Biochemist: A tryptophan sits among leucines in the helical part of this site. What is the target, and what binder faces it?

Structural biologist: The target is a DUF4880 domain-containing protein from Burkholderiales, possibly just one domain of it, and the binder is a nanobody. Every structure and outcome here is computed, not measured in an assay.

Biochemist: Then the target sequence is: MTQEQDDPIWSTAWQWVQREYDHESFDARARAEMTAWLLADPLHRKAYDRAARLWLLAGLVPPAATE

The starting nanobody is: QVQLQESGGGLVQAGGSLRLSCAASERISNLFFMGWFRQGPGKEREFAAAILISLGIAYYADSVKGRFTISRDNDKNTVYLQMNSLKPDDTAVYYCAAIPKNTGGSNRPRRRFAYWGQGTQVTVSS

Structure prediction before any mutation:
């Protein structure tokens, strides 16, 4: 897996997912900004979908395995 | 505190369909995800489906993809699980669960799915 933190689209998508989860930092202005970003480019939406999926799956994993 | 109430479970023949509902006691826009887990006889509870409430994006376990559809109705504070082409292996107690949005600073809860319903039995007969 490549260094995804160096990918600005991935980094932005991941930050949007985290900000949306952290409700205090995510007001109506932030939601409008995120929505505009998602609509600007299909690659942005794809990155967001992947980031949200990763975020969800990380919450489903049973206790972190030694593996 | 959010209370979740499942309904729509029952007995159905293989190949049939059921629609489960999960009603929340407050606006689901306060939640980040809602979803469904299931626990079959003698098995561990497993993820089935979840929906990102803000955008309506659905995620599924491989075992149910193409057969189950999760959806939400914000006006009714309800999430649905449409289950088609049911198989005996789908027999389980189905639990609605939700991830609240984090409102408490930097500490994140250990279990993201913090709210759970009491479950509804789905039994699929041959």
């Amino acid at each position: 897996m490549t260094q995804e933190q160096d990918d600005p689209i991935w980094s932005t998508a991941w930050q949007w997912v985290q900000r949306e989860y952290d409700h205090e930092s995510f007001d109506a202005r932030a939601r409008a900004e995120m929505t505009a970003w998602l609509l600007a480019d299909p690659l942005h939406r794809k990155a967001y979908d992947r980031a949200a999926r990763l975020w969800l799956l990380a919450g489903l994993v049973p206790p972190a395995a030694t593996e | 505190q959010v209370q979740l109430q499942e309904s729509g479970g029952g007995l159905v023949q293989a190949g049939g369909s059921l629609r489960l509902s999960c009603a929340a006691s407050e606006r689901i826009s306060n939640l980040f995800f809602m979803g469904w887990f299931r626990q079959g006889p003698g098995k561990e509870r497993e993820f089935a489906a979840a929906i990102l409430i803000s955008l309506g994006i659905a995620y599924y376990a491989d075992s149910v993809k193409g057969r189950f559809t999760i959806s939400r109705d914000n006006d009714k504070n309800t999430v649905y699980l449409q289950m088609n082409s049911l198989k005996p292996d789908d027999t389980a107690v189905y639990y609605c669960a939700a991830i609240p949005k984090n409102t408490g600073g930097s500490n994140r809860p250990r279990r993201r799915f913090a709210y759970w319903g009491q479950g509804t039995q789905v039994t699929v007969s041959s």

With each chain numbered sequentially, not by an antibody scheme, how do they meet?

Structural biologist: The target's Trp55, Leu56 and Leu60 form a hydrophobic patch, met by the nanobody's Phe32 and Phe33 in CDR1, Phe37 and Phe47 in the framework, and parts of CDR3. CDR2 lies along the target's Tyr48 to Arg53, while CDR3 also reaches its Tyr21, Asp22 and His23.

Biochemist: What happens in CDR3 with proline 109 to leucine plus arginine 112 to lysine?

Structural biologist: Predicted affinity falls. Arg112 lies against the target's Trp55 and Gly59 and hydrogen-bonds to the Trp55 backbone, whereas lysine only grazes Gly59. Leu109 also loses proline's faint touch on target Tyr21. The missing guanidinium group is a plausible cause, but the substitutions aren't separated.

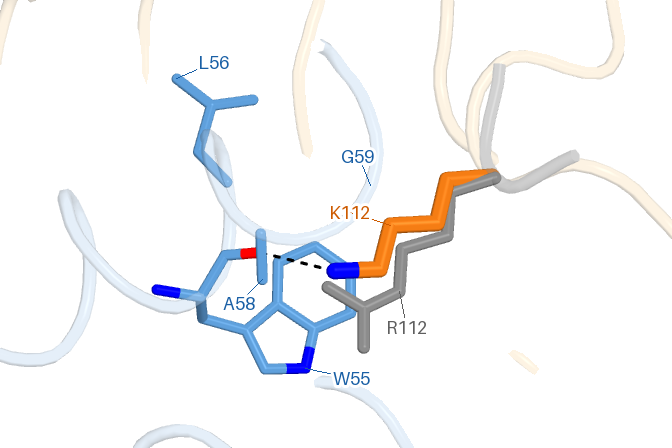
Arginine 112 to lysine near target Trp55, Leu56 and Gly59, with the old side chain gray, the new one orange and target residues blue. Dashes in these pictures mark polar contacts in a single prediction; the description keeps to bonds found in a majority of the models.

Biochemist: And proline 100 to tyrosine, in the same loop?

Structural biologist: That mutant is a far poorer predicted binder, with no reliable placement on the target. Pro100 only brushes the target's Tyr21, so contacts explain little. Its ring may hold CDR3 in shape.

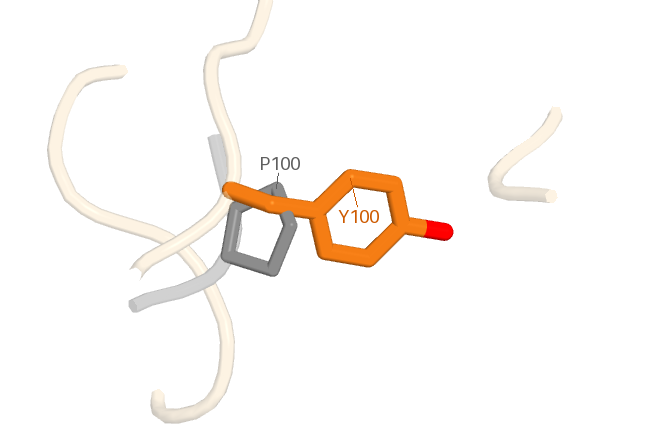
Proline 100 to tyrosine, with no target residue near enough to draw.

Biochemist: How does phenylalanine 33 to leucine fare in CDR1?

Structural biologist: Predicted affinity decreases sharply. Phe33 rests against the target's Trp55 and Leu56, and with leucine no dependable complex emerges. Hydrophobicity alone seems insufficient here, so the broad, flat ring probably matters.

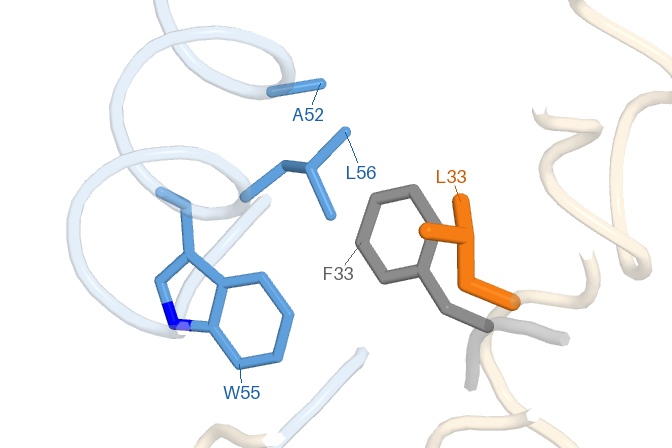
Phenylalanine 33 to leucine beside target Ala52, Trp55 and Leu56.

Biochemist: What about reversing a CDR3 charge, lysine 101 to aspartate?

Structural biologist: Predicted affinity falls steeply. Lys101 touches the target's His23 and sits near its like-charged Arg31, yet aspartate leaves the binding mode uncertain. Perhaps it is too short to cover His23, or is repelled by the target's nearby Glu20.

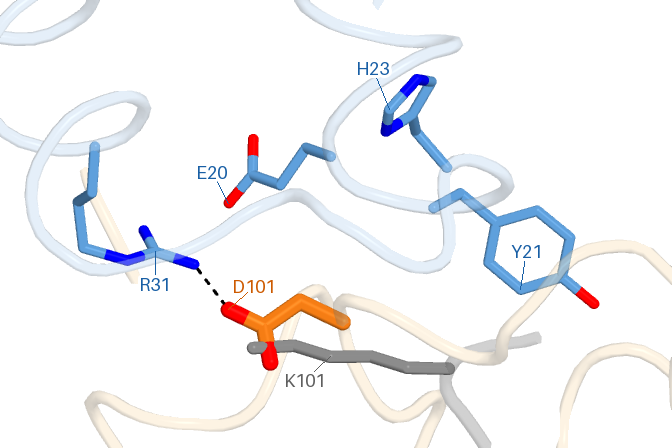
Lysine 101 to aspartate near target Glu20, Tyr21, His23 and Arg31.

Biochemist: And lysine 101 to phenylalanine with asparagine 102 to leucine?

Structural biologist: This is a better predicted binder and becomes the best design so far. Phe101 contacts the target's Glu20 as well as His23, with no positive charge beside Arg31. Leu102 trades asparagine's hydrogen bond to target Asp22 for packing, while keeping the backbone hydrogen bonds to Tyr21 and His23. Added nonpolar contact may help, though neither substitution can be credited alone.

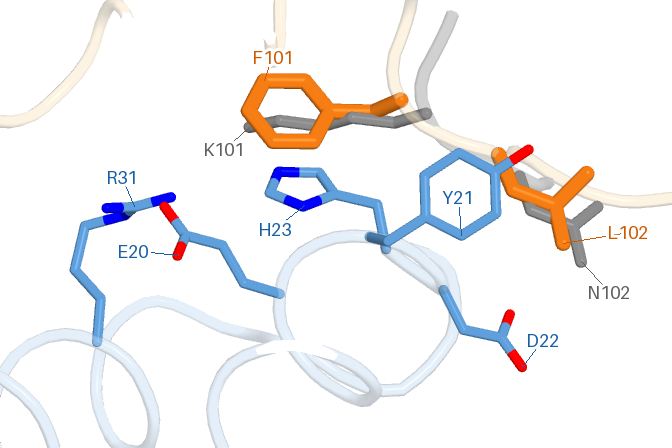
Lysine 101 to phenylalanine and asparagine 102 to leucine beside target Glu20 through His23 and Arg31.

Biochemist: Keeping both, what follows from phenylalanine 32 to arginine and proline 109 to glycine?

Structural biologist: Predicted affinity decreases greatly, and no trustworthy arrangement remains. Phe32 spans the target's Glu20, Tyr21 and Trp55, a largely aromatic setting that may suit a charge badly. Glycine could also loosen CDR3 where Pro109 skims Tyr21.

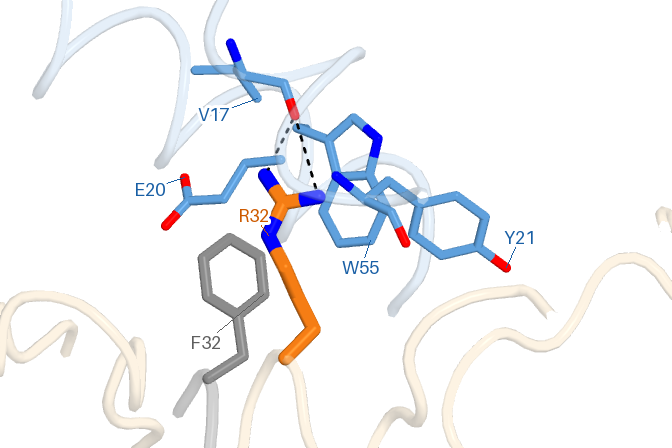
Phenylalanine 32 to arginine among target Val17, Glu20, Tyr21 and Trp55.

Biochemist: What of serine 54 to glycine in CDR2, with phenylalanine 101 to threonine?

Structural biologist: The mutant is a much poorer predicted binder. Glycine lacks the hydroxyl that Ser54 uses to hydrogen-bond to the target's Glu20, and Thr101 reaches His23 but no longer Glu20. Both withdraw from the same glutamate, which suggests it is worth engaging.

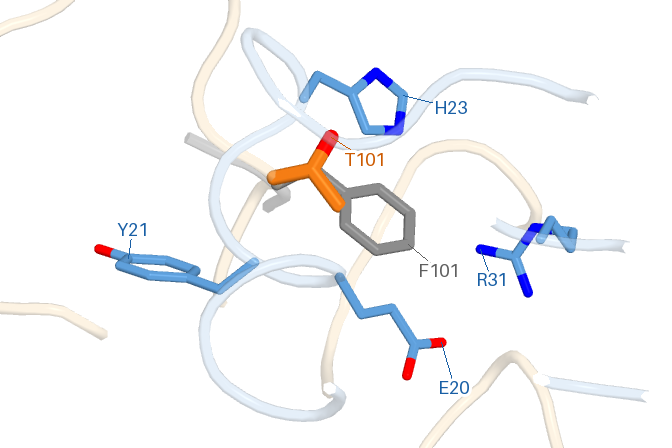
Phenylalanine 101 to threonine near target Glu20, Tyr21, His23 and Arg31.

Biochemist: And phenylalanine 33 to leucine with phenylalanine 101 to serine?

Structural biologist: Predicted affinity again falls a long way, with no credible docking. The rings facing the target's Trp55 and Leu56 on one side and Glu20 and His23 on the other are gone. Leu33 was already very costly alone, so this says little about serine.

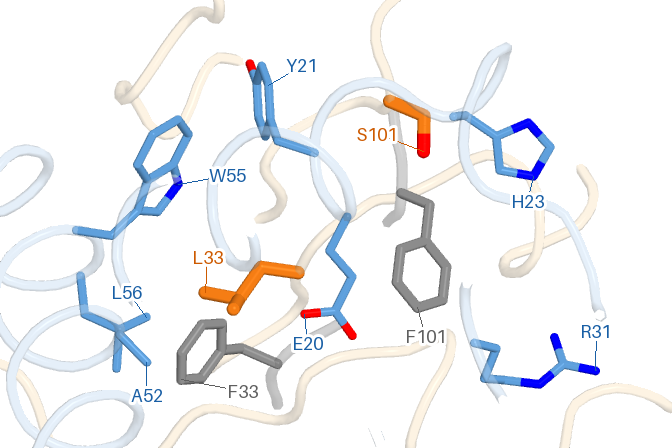
Phenylalanine 33 to leucine and phenylalanine 101 to serine, with target Glu20, His23, Trp55 and Leu56 among the residues drawn.

Biochemist: What does glycine 104 to serine do in CDR3?

Structural biologist: It makes a far poorer predicted binder. Neither residue has a lasting target contact, but the nanobody shifts, and a salt bridge between its Arg108 and the target's Asp22 disappears. Glycine may permit a backbone turn that serine disfavors.

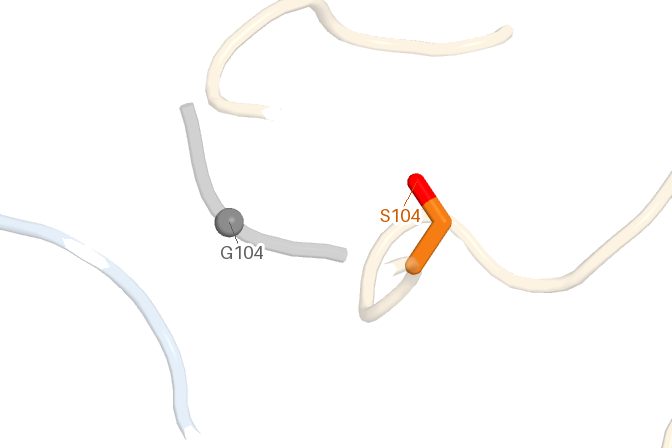
Glycine 104 to serine, with the old binder laid onto the new pose and no target residue within drawing range.

Biochemist: Further along that loop, arginine 110 to glutamine?

Structural biologist: Predicted affinity decreases steeply, and the nanobody's position becomes uncertain. Arg110 makes only a glancing contact with the target's Pro63, which doesn't explain so large an effect.

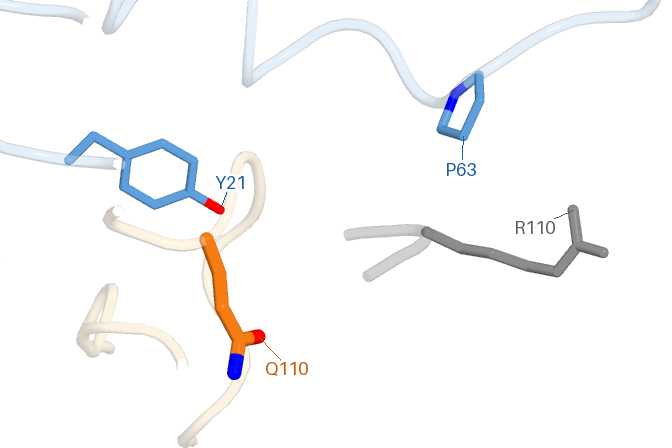
Arginine 110 to glutamine near target Tyr21 and Pro63, with the mutant laid onto the earlier design's pose.

Biochemist: How about tyrosine 59 to tryptophan in CDR2, with phenylalanine 113 to methionine in CDR3?

Structural biologist: Predicted affinity falls sharply. Trp59 keeps tyrosine's hydrogen bond to the target's Asp49 backbone but leaves Leu56. Met113 loses phenylalanine's hold on target Leu56 and Leu60, and the nanobody's Phe47 and Ala50 also slip off these leucines. New contacts elsewhere apparently can't compensate for uncovering them.

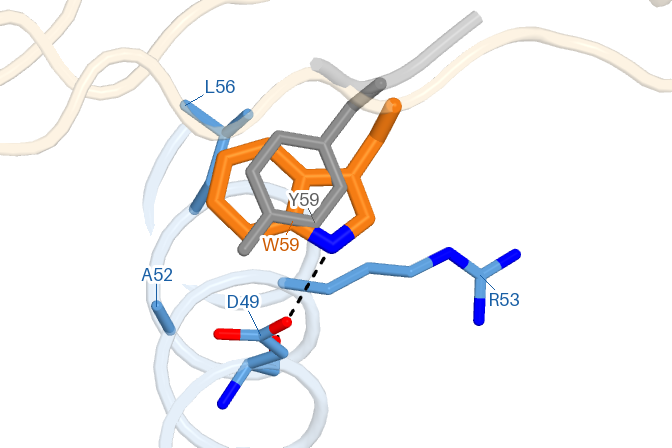
Tyrosine 59 to tryptophan beside target Asp49, Ala52, Arg53 and Leu56.

Biochemist: And tyrosine 59 to serine with arginine 112 to leucine?

Structural biologist: That is a much poorer predicted binder too. Ser59 loses the Asp49 bond and scarcely reaches the target's Arg53 and Leu56. Leu112 contacts target Tyr21, Trp55 and Gly59 but cannot make arginine's hydrogen bond. The nanobody's Ala58 gains a backbone hydrogen bond to Arg53, while its Arg108 salt bridge breaks. Either substitution could be responsible.

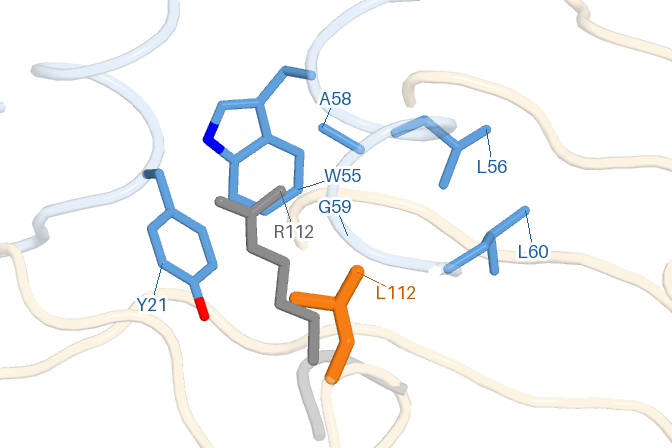
Arginine 112 to leucine, with target Tyr21, Trp55 and Gly59 among its neighbors.

Biochemist: What happens with arginine 108 to alanine in CDR3?

Structural biologist: Predicted affinity is essentially unchanged, so the best design so far stays. The salt bridge to the target's Asp22 goes, and Phe101 picks up target Tyr21. The bridge seems dispensable, so its loss probably doesn't account for the earlier declines.

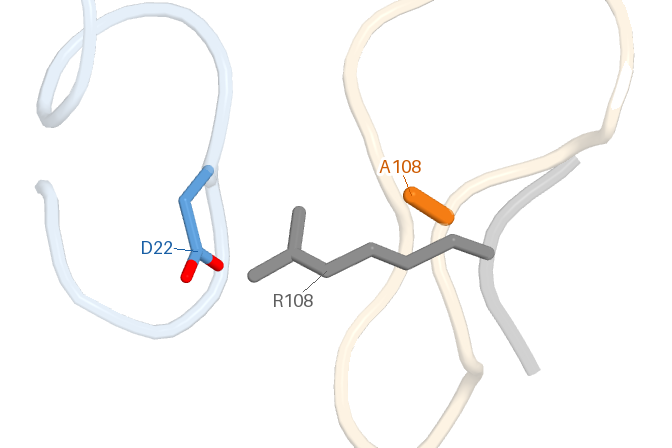
Arginine 108 to alanine beside target Asp22.

Biochemist: And the nanobody's isoleucine 57 to leucine, in CDR2?

Structural biologist: Predicted affinity rises, making this the best design so far. Both isomers lie against the target's Tyr48 and Asp49, but the nanobody's Tyr59 gains another hydrogen bond to Asp49. The different branching may let that neighbor settle more favorably.

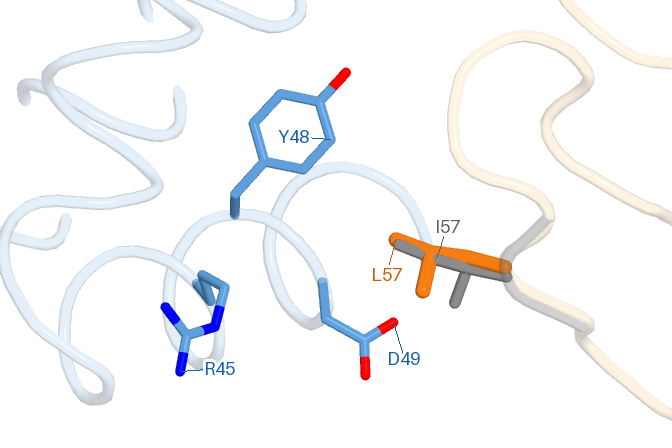
Isoleucine 57 to leucine near target Arg45, Tyr48 and Asp49.

Biochemist: On that background, serine 106 to histidine with phenylalanine 113 to valine, both in CDR3?

Structural biologist: Predicted affinity decreases. Position 106 has no stable target contact either way. Val113 leaves the target's Leu56 and Leu60 and just grazes Tyr21, while Phe47 loses Leu60 and CDR2 loosens at Asp49. As with methionine, the missing ring is the likely cause, though neither replacement appears alone.

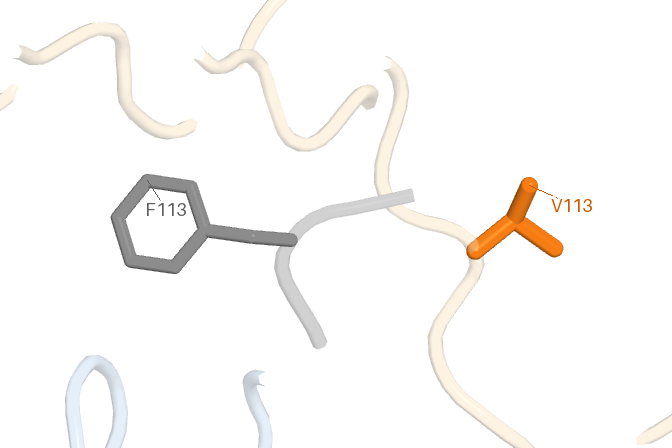
Phenylalanine 113 to valine, with the old binder laid onto the new pose and no target residue close enough to show.

Biochemist: What about the nanobody's leucine 57 to isoleucine with tyrosine 59 to valine?

Structural biologist: The mutant is a better predicted binder and is carried forward. Val59 gives up the hydrogen bonds to the target's Asp49 and nestles against its Arg53, Leu56 and Leu57. The nanobody's Ile57 now reaches Arg53, and its Ala58 backbone hydrogen-bonds to that arginine. Restoring isoleucine leaves valine as the only difference from an earlier, lower-ranked design, so valine earns the credit. It may let CDR2 approach closely while supplying nonpolar contact that serine lacks.

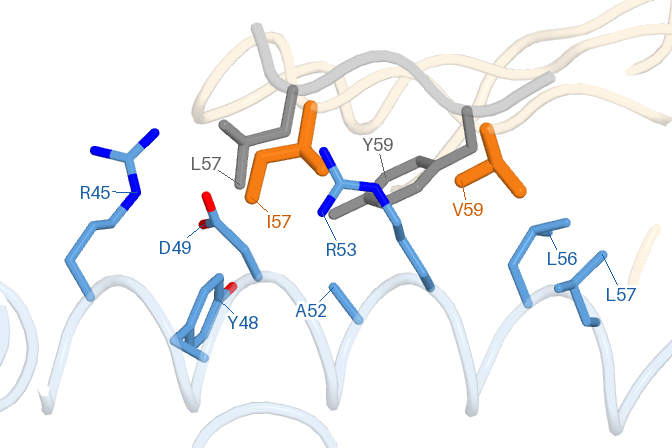
Leucine 57 to isoleucine and tyrosine 59 to valine, with target Tyr48, Asp49, Arg53, Leu56 and Leu57 among the residues drawn.

Biochemist: Which design is best overall?

Structural biologist: That one, a far better predicted binder than the start, with a confidently modelled interface. It carries tyrosine 59 to valine, lysine 101 to phenylalanine and asparagine 102 to leucine.

Its sequence is: QVQLQESGGGLVQAGGSLRLSCAASERISNLFFMGWFRQGPGKEREFAAAILISLGIAVYADSVKGRFTISRDNDKNTVYLQMNSLKPDDTAVYYCAAIPFLTGGSNRPRRRFAYWGQGTQVTVSS

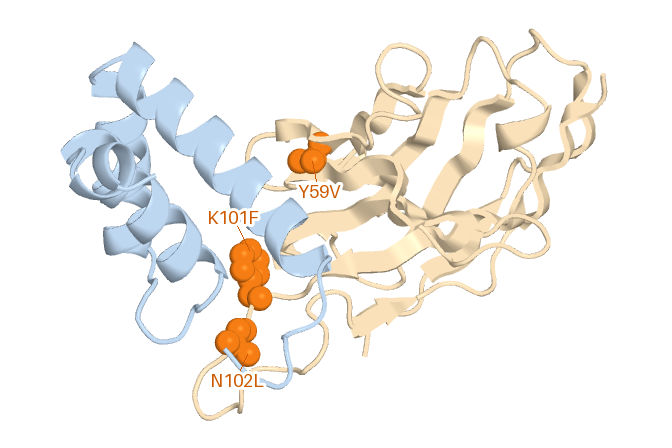
The whole final complex, with the target pale blue, the binder pale orange and side chains that differ from the start as orange spheres.

Biochemist: So what does this target want from a binder?

Structural biologist: The predictions favor aromatic cover for the target's Tyr21, Trp55, Leu56 and Leu60, supplied by the nanobody's Phe32, Phe33, Phe47 and Phe113, with the clearest evidence for Phe33. They favor compact, nonpolar valine at nanobody position 59 and the Phe101 and Leu102 pair against target Glu20 through His23. Ser54 and Arg112 look worth keeping for their hydrogen bonds, though each changes only alongside another substitution, while the Arg108 salt bridge appears optional.

They disfavor shrinking those phenylalanines or placing aspartate at nanobody position 101. They also favor leaving CDR3's Pro100, Gly104 and Arg110 alone, even though these hardly meet the target.